Biochemist: This protein tyrosine phosphatase offers a surface where acidic and basic side chains mingle with aromatic rings and prolines, many of them on loops. A binder has to cover the greasy parts without stranding a charge.

The target sequence is MSNTDTKEYDLALGDTTVKLFIKSSDTSGINFINVHQNEVTSKGAGEHILQQFGGRMLYITHGNGTPRNVESYLNGERYEFDPNRMFDDVGAEASLREFGSVSEDALRAVRNFAERILDFLLPGQDHVIALHNNYNSPSYSFKSYFSPPLSHDVLKIYPEVCPESGTGEFFYTTVEDWFDALKQKEIFNIVLQNNKAVENDGSLSVYAGENNIWYSNVEAEHDHLEQQVDMLSAIHSVLFPNANQPLVVDL

The starting minibinder, 86 residues long, is MSLIERMKEALAEFLLEEGVDPEDIEDYFEDHGAYDRNFNPENIAEILMAVAEDEGKDLDELFFSFLDHLEDNGFTEKDIRVLFRP

Modelled complex:
Amino acid sequence: MSNTDTKEYDLALGDTTVKLFIKSSDTSGINFINVHQNEVTSKGAGEHILQQFGGRMLYITHGNGTPRNVESYLNGERYEFDPNRMFDDVGAEASLREFGSVSEDALRAVRNFAERILDFLLPGQDHVIALHNNYNSPSYSFKSYFSPPLSHDVLKIYPEVCPESGTGEFFYTTVEDWFDALKQKEIFNIVLQNNKAVENDGSLSVYAGENNIWYSNVEAEHDHLEQQVDMLSAIHSVLFPNANQPLVVDL
Amino acid sequence: MSLIERMKEALAEFLLEEGVDPEDIEDYFEDHGAYDRNFNPENIAEILMAVAEDEGKDLDELFFSFLDHLEDNGFTEKDIRVLFRP
């Protein structure tokens, strides 16, 4: 019998709804969020950690299939945004403009939706671990943090010379203590966000840096499930260095 | 016109300047979601990766040439930053 529980909530977004799921196997422990529905490998890695160690994971579903961007309507007018831009008005407006027209009503709907997500994510929690995947492409990977524009967001990076391979797997953290602890393991790619200088793109990591929330993205290339599980196990050990034995599902 | 649609148009012009046949550009666009409602920067990256592989071009050089093309065609640094996504 599984000790995992999943709760569902319908969250308003303009004239539509988005489903929020909270999967948990303990009332305390690691606090995951998977904000991009298409990043299914990272959701699976998070589920693996919940089974082994407990904790909870927030994730959303919307639209048809597993789209990354959220699409909604207001009075018959369509809008679309990246949900990892929604945690500040500057980012939300930029994302709406990136993918269509922006209106005051759409911006307000996105802001209210982000506030609802944060109201589930933050109370009673002292950290957030965001679950992400990438394509290890020139547009986004660990390599992206070694040159402008993203190098301007970096306070520290390890290793200081970009590896030739494995650049889809990296931590991006707002917390120097976590950077240092992960660096001591000597096997990870790690970025420390410069919370004072980072460009405000409305992302959850920028929100966390601004609000002194202990936060890391855990990035892996799509389909790199085993690698991502290993990374999540590592940051779990940093968060809970004297943790009880993992919750074990025998059978 | 949205920023991503402006970038899609700029990508098509860039690929023409790189010597890609128009019929092949249409195939790359169709194969990598350029006509889907959810077209986004990852699709642009996928197109450039496919072109680099098929044409025997260095992917990093192709990508940075595309960024230069965007700057030359009136895209700001803030516009170009959207290609880089956490």

Structural biologist: The structures and binding outcomes here are all computed, with no measured affinities behind them. Each mutant is built on the best design so far and compared with it.

Biochemist: How would you characterise the effect of F63Q on predicted binding?

Structural biologist: F63, in the binder's fourth helix, packs against target P138 and S139. The predicted effect is neutral, so we keep phenylalanine. Glutamine still touches P138 and hydrogen-bonds to S139, which may compensate for the missing ring.

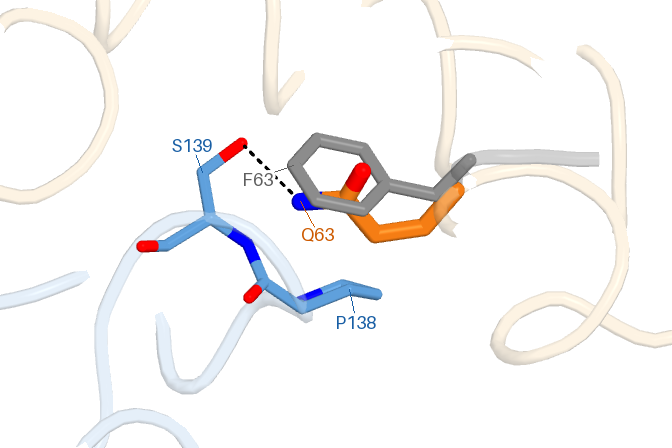
F63Q beside target P138 and S139, with the old side chain gray, the new one orange and target residues blue. Throughout, dashed lines are the polar contacts of just the one model drawn; only those that persist from model to model count as bonds in the text.

Biochemist: Should F63R be considered a predicted gain-of-binding mutant?

Structural biologist: It replaces the same ring on P138 and S139, and no, it is predicted to lose a great deal of binding. Arginine touches P138 and hydrogen-bonds to its backbone but leaves S139. It may also be costly to put a charge here with no acidic partner.

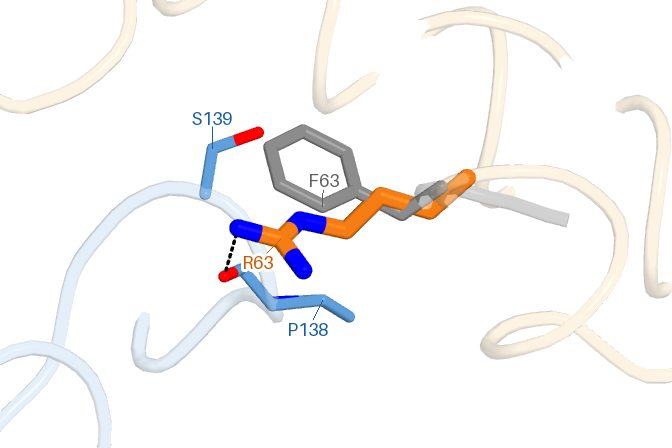
F63R with target P138 and S139.

Biochemist: Is L3F predicted to bind worse?

Structural biologist: L3, in the first helix, rests on target E98, and their backbones share a hydrogen bond. Yes, the prediction is worse. Phenylalanine still touches E98, but that bond goes, as does the contact of binder S2 with target F99. The ring may be too bulky for a close approach.

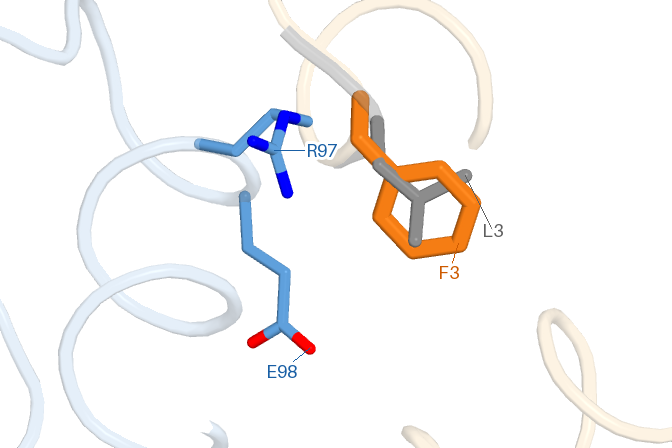
L3F with target R97 and E98.

Biochemist: What do you predict for target engagement with A45F?

Structural biologist: A45, in the third helix, only grazes target S137 and S139. Predicted engagement is weaker. The ring reaches target Y135, S137 and P138, while binder L59 comes off P138, so it seems to displace existing packing.

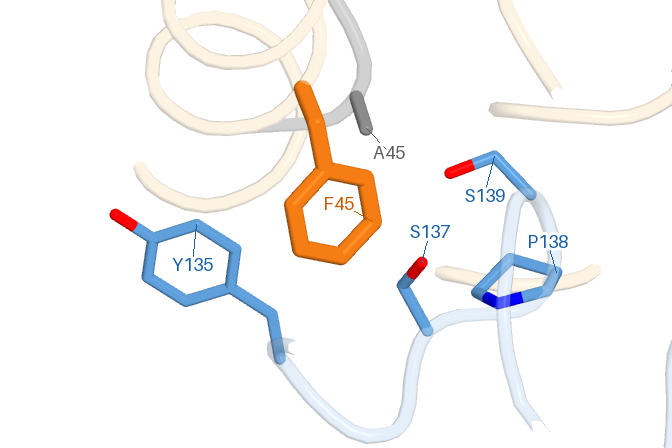
A45F with target Y135, S137, P138 and S139.

Biochemist: Does E77A+L83I+P86L improve or worsen modelled binding?

Structural biologist: In the fifth helix, E77 brushes target P149 and the L83 backbone hydrogen-bonds to target S139. The terminal P86 packs on target Y140, and its backbone bonds to target R68 and R85. The combination worsens predicted binding greatly. A77 has no lasting contact, I83 lies against target E98, and L86 only skims P138 and P149. Binder F84 also leaves target P149 and L150. The tail appears to shift, though no single replacement can be blamed.

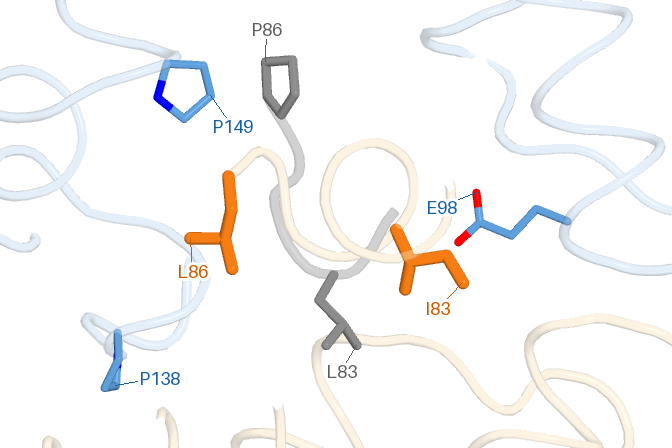
P86L and L83I with target E98, P138 and P149, the old binder laid onto the new pose.

Biochemist: What is the effect of L83H alone?

Structural biologist: L83 makes that backbone bond to target S139. The computed effect is unfavourable. Histidine packs on target E98 and hydrogen-bonds to it, but binder V82 loses E98, and F84 again loses P149 and L150. The new bond probably comes at the neighbours' expense.

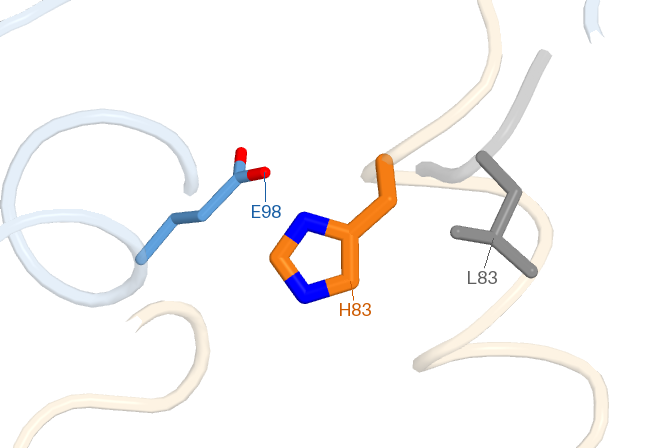
L83H with target E98.

Biochemist: Would F84L count as a gain in computed binding?

Structural biologist: F84 sits against target S139, P149 and L150. No, the model shows a large loss. Leucine touches the same residues, so the list of partners doesn't explain it. My inference is that a broad, flat ring covers this largely nonpolar patch better.

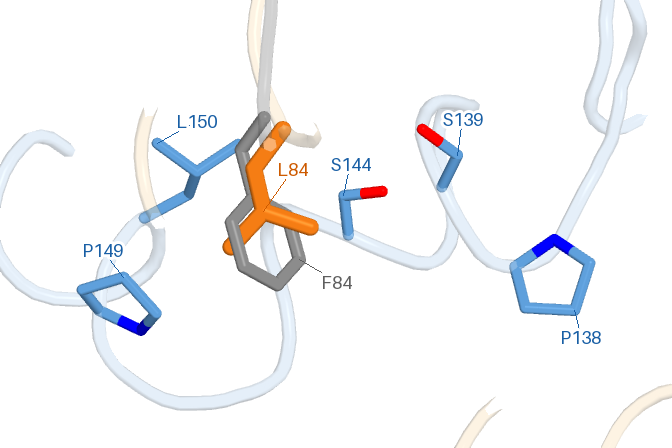
F84L with target P138, S139, S144, P149 and L150.

Biochemist: Is I4K+P41K+R85W expected to bind worse?

Structural biologist: Binder I4 and P41 both pack on target F99, and I4 shares a backbone hydrogen bond with E98. Binder R85 forms a salt bridge with target D82, close to the like-charged R68. Yes, it is predicted to be far worse, and no reliable bound arrangement emerges. Putting lysines against an aromatic ring could hurt, as could losing the salt bridge, but these effects can't be separated.

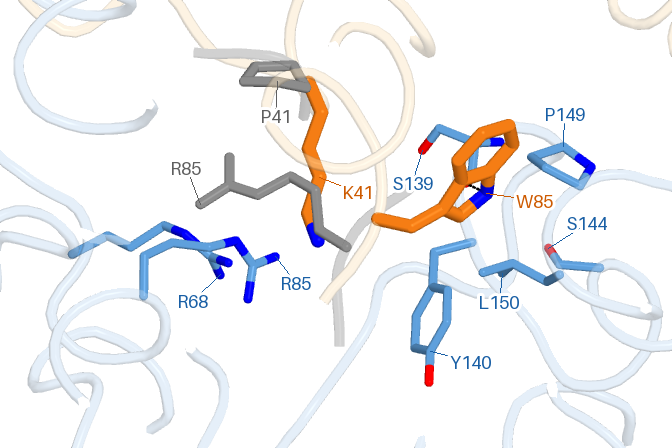
R85W and P41K with target R68, R85, S139, Y140, S144, P149 and L150.

Biochemist: What consequence do you expect from L83V?

Structural biologist: Again we start from leucine, with its backbone bond to target S139. I expect weaker engagement. Valine makes no persistent target contact, and binder P86 loses its bond to target R68. As with the other replacements here, leucine may simply be better at positioning the tail.

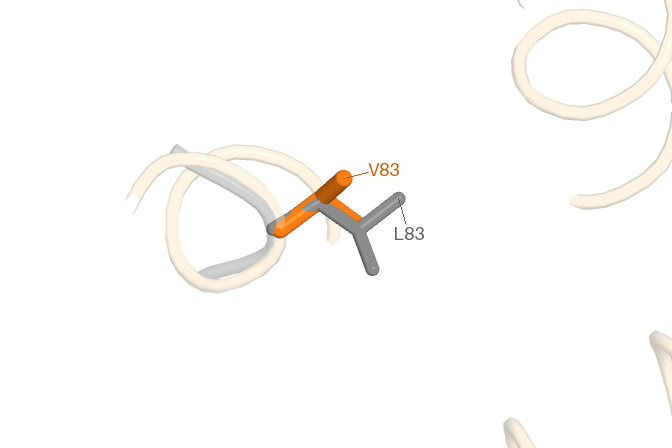
L83V, with no target residue close enough to be drawn.

Biochemist: Can you tell me whether N38I helps or hurts?

Structural biologist: Binder N38 lies in a loop, lightly touching target P67 and E80. The replacement is predicted to hurt. Isoleucine packs against target N69 and E80, polar residues to which its side chain can offer no hydrogen bond, which may be why the added contact doesn't pay.

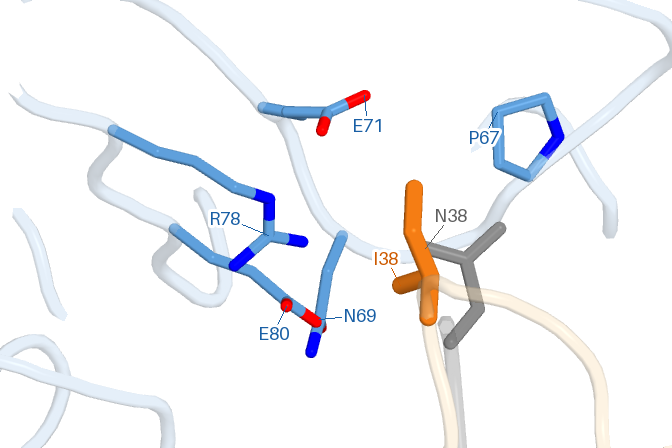
N38I with target P67, N69, E71, R78 and E80.

Biochemist: How would you describe the effect of F63I?

Structural biologist: This is the ring on target P138 and S139 again. Modelled binding suffers. Isoleucine keeps P138 but loses S139, and a new salt bridge from binder K78 to target E199 doesn't rescue it. Arginine also lost S139 while glutamine kept it, so reaching both residues seems to matter.

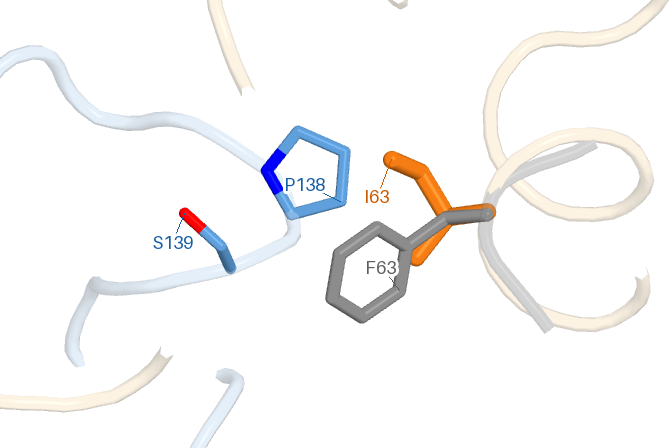
F63I with target P138 and S139.

Biochemist: Is F64Y a predicted gain-of-binding mutant?

Structural biologist: F64, in the fourth helix, has only a glancing contact with target S147. Yes, it gains predicted binding and becomes the best design so far. Tyrosine is just as peripheral, although binder E42 now hydrogen-bonds to target N38. That bond also appears in mutants that fare worse, so the contacts leave this gain unexplained.

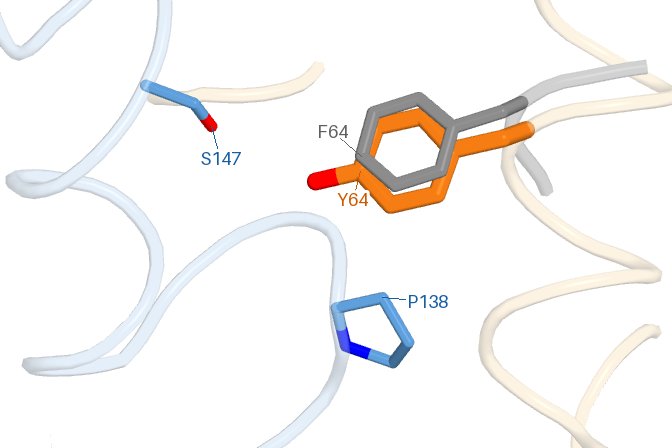
F64Y with target P138 and S147.

Biochemist: On that background, is E42Y predicted to bind worse?

Structural biologist: E42, in the third helix, packs on target R68 and Y135, forms a salt bridge with R68 and hydrogen-bonds to target N38, though it lies near the acidic E39. Yes, worse in the prediction. Tyrosine preserves the packing but neither polar interaction, suggesting that the carboxylate is worth its proximity to E39.

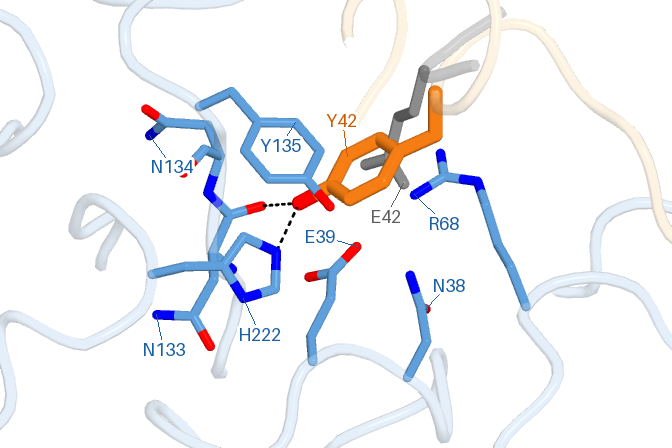
E42Y with target N38, E39, R68, N133, N134, Y135 and H222.

Biochemist: What is F39L expected to do to engagement?

Structural biologist: Binder F39, in a loop, makes only faint contact with target E80 and F99. Predicted engagement is much weaker. Leucine remains marginal, now also brushing N69, but binder R37 loses its hydrogen bond to target Y73 and L83 its bond to S139. The ring may support the binder's own structure.

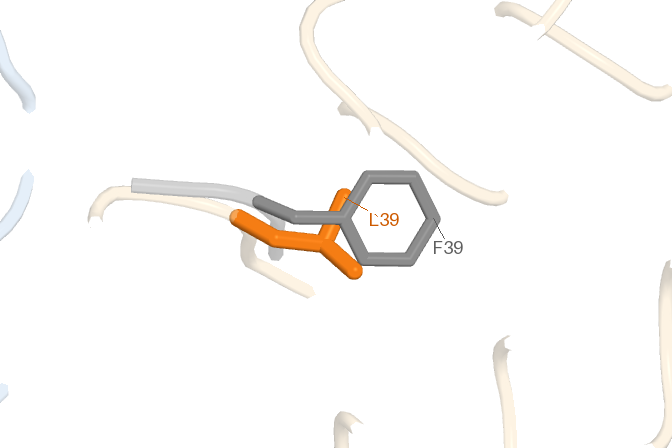
F39L, with no target residue close enough to be drawn.

Biochemist: Does L3E improve predicted binding or worsen it?

Structural biologist: L3 has its packing and backbone bond with target E98. The replacement worsens computed binding. Glutamate keeps both, although binder L83 loses its bond to S139. An acid beside E98 may be unwelcome, and with phenylalanine also worse, a moderately sized aliphatic group seems to suit this spot.

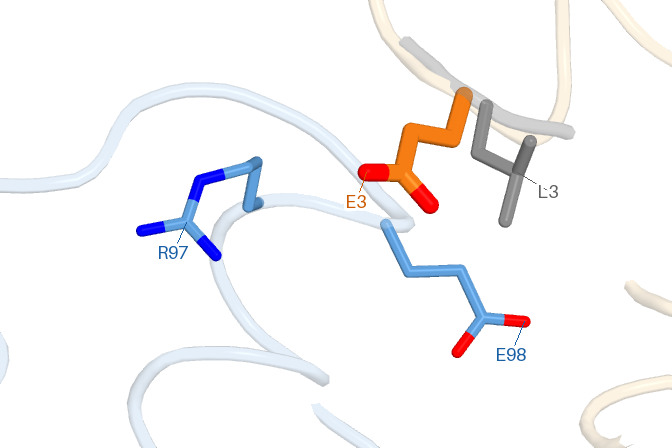
L3E with target R97 and E98.

Biochemist: How would you characterise V82T?

Structural biologist: V82, in the fifth helix, leans on target E98. The predicted effect is favourable, and T82 joins Y64 in the best design so far. Threonine keeps the contact, and its hydroxyl may be a better neighbour for an acid, though no hydrogen bond to E98 shows up. Binder N38 gains a bond to the target N69 backbone, while binder R81, L83 and P86 lose bonds to target P149, S139 and R85, respectively. The contacts give no clear reason for the gain.

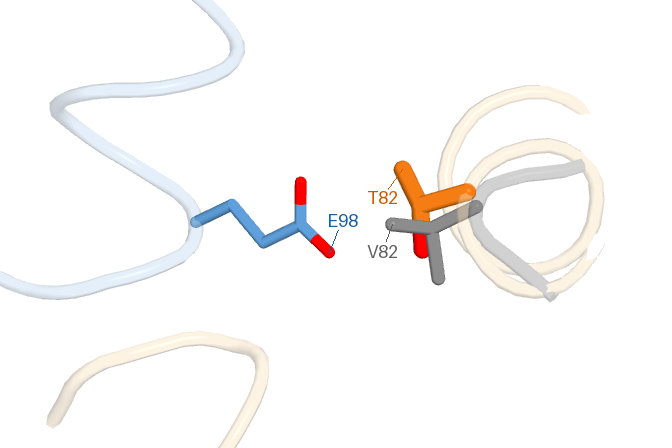
V82T with target E98.

Biochemist: Should R85Y be considered a gain?

Structural biologist: Binder R85 now makes salt bridges with target D82 and E98, while lying near target R68 and R85. No, a large loss is predicted. Tyrosine packs on target Y145, L150 and D201 and hydrogen-bonds to Y172 and, through its backbone, to target R85. But the salt bridges go, and binder F84 leaves P149 and L150. The new ring probably competes with F84 for that patch.

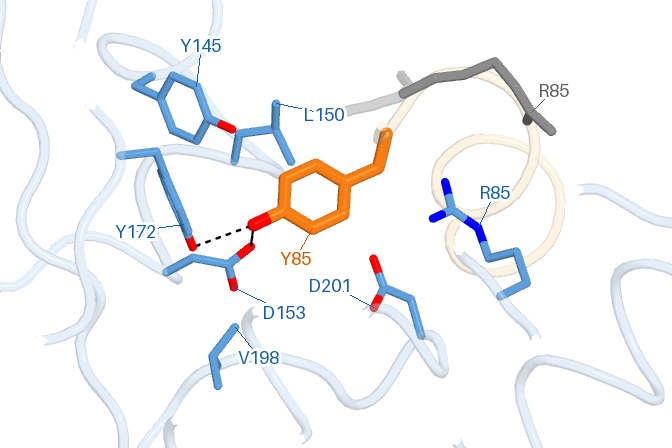
R85Y with target R85, Y145, L150, D153, Y172, V198 and D201.

Biochemist: Is S2A+E46R+P86R expected to bind worse?

Structural biologist: Binder S2 touches target F99, E46 packs on and hydrogen-bonds to target Y135, and P86 rests on target Y140. No, it is predicted to bind better, and all three replacements are kept. A2 and R46 retain their predecessors' contacts. R86 still touches Y140, adds salt bridges to target E39 and E219, and hydrogen-bonds to the N133 backbone, while its own backbone bonds to target N84 and R85. Reaching those acids plausibly outweighs the nearby positive R68, but no mutant isolates P86R.

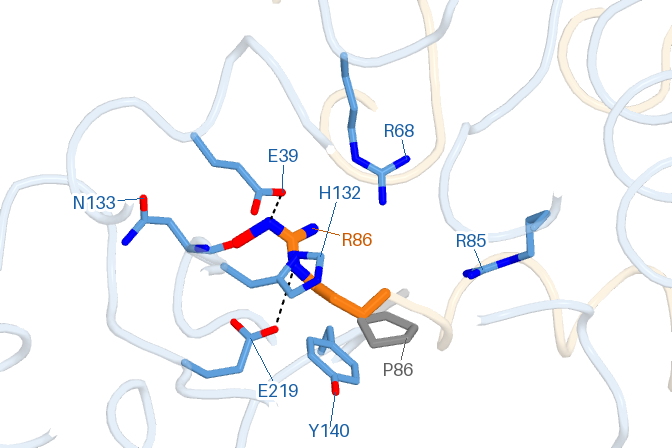
P86R with target E39, R68, R85, H132, N133, Y140 and E219.

Biochemist: Which design is best overall?

Structural biologist: The one carrying S2A+E46R+F64Y+V82T+P86R. It has a confidently modelled interface and is predicted to bind far better than the start.

Its sequence is MALIERMKEALAEFLLEEGVDPEDIEDYFEDHGAYDRNFNPENIARILMAVAEDEGKDLDELFYSFLDHLEDNGFTEKDIRTLFRR

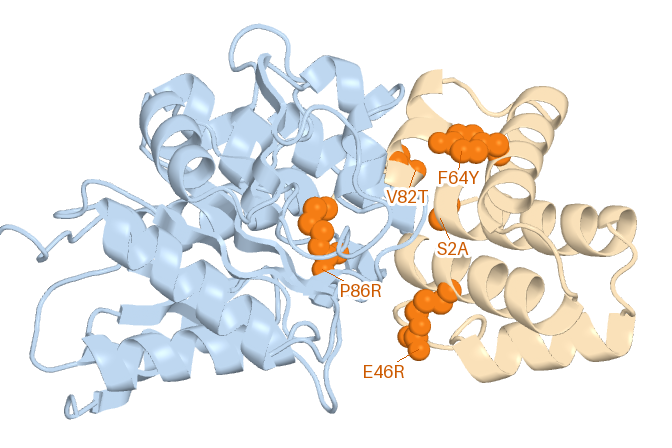
The final complex, with the target pale blue, the binder pale orange and side chains that differ from the start as orange spheres.

Biochemist: So what does this target want from a binder?

Structural biologist: The predictions favour nonpolar cover on its rings and prolines. Binder A2, I4 and P41 gather on target F99, with L3 and T82 against E98. F84 covers target P149 and L150, and position 63 should reach both P138 and S139, as phenylalanine or glutamine does. Leucine is preferred at 83, phenylalanine at 39 and tyrosine at 64, despite little direct side-chain contact.

Around that packing, they favour matched charges: binder E42 with target R68, R37 with E71, D60 with K143, R81 with D153, and R86 with E39 and E219. Of those pairs, only the E42 one is probed by a single replacement. Asparagine is preferred at binder position 38, and arginine at 85, although its salt bridges are absent from the final model.

They argue against extra rings at binder positions 3, 45 and 85, an acid at 3, arginine or isoleucine at 63, and trimming F39 or F84 to leucine. A new contact tends not to help when it pushes an established one aside.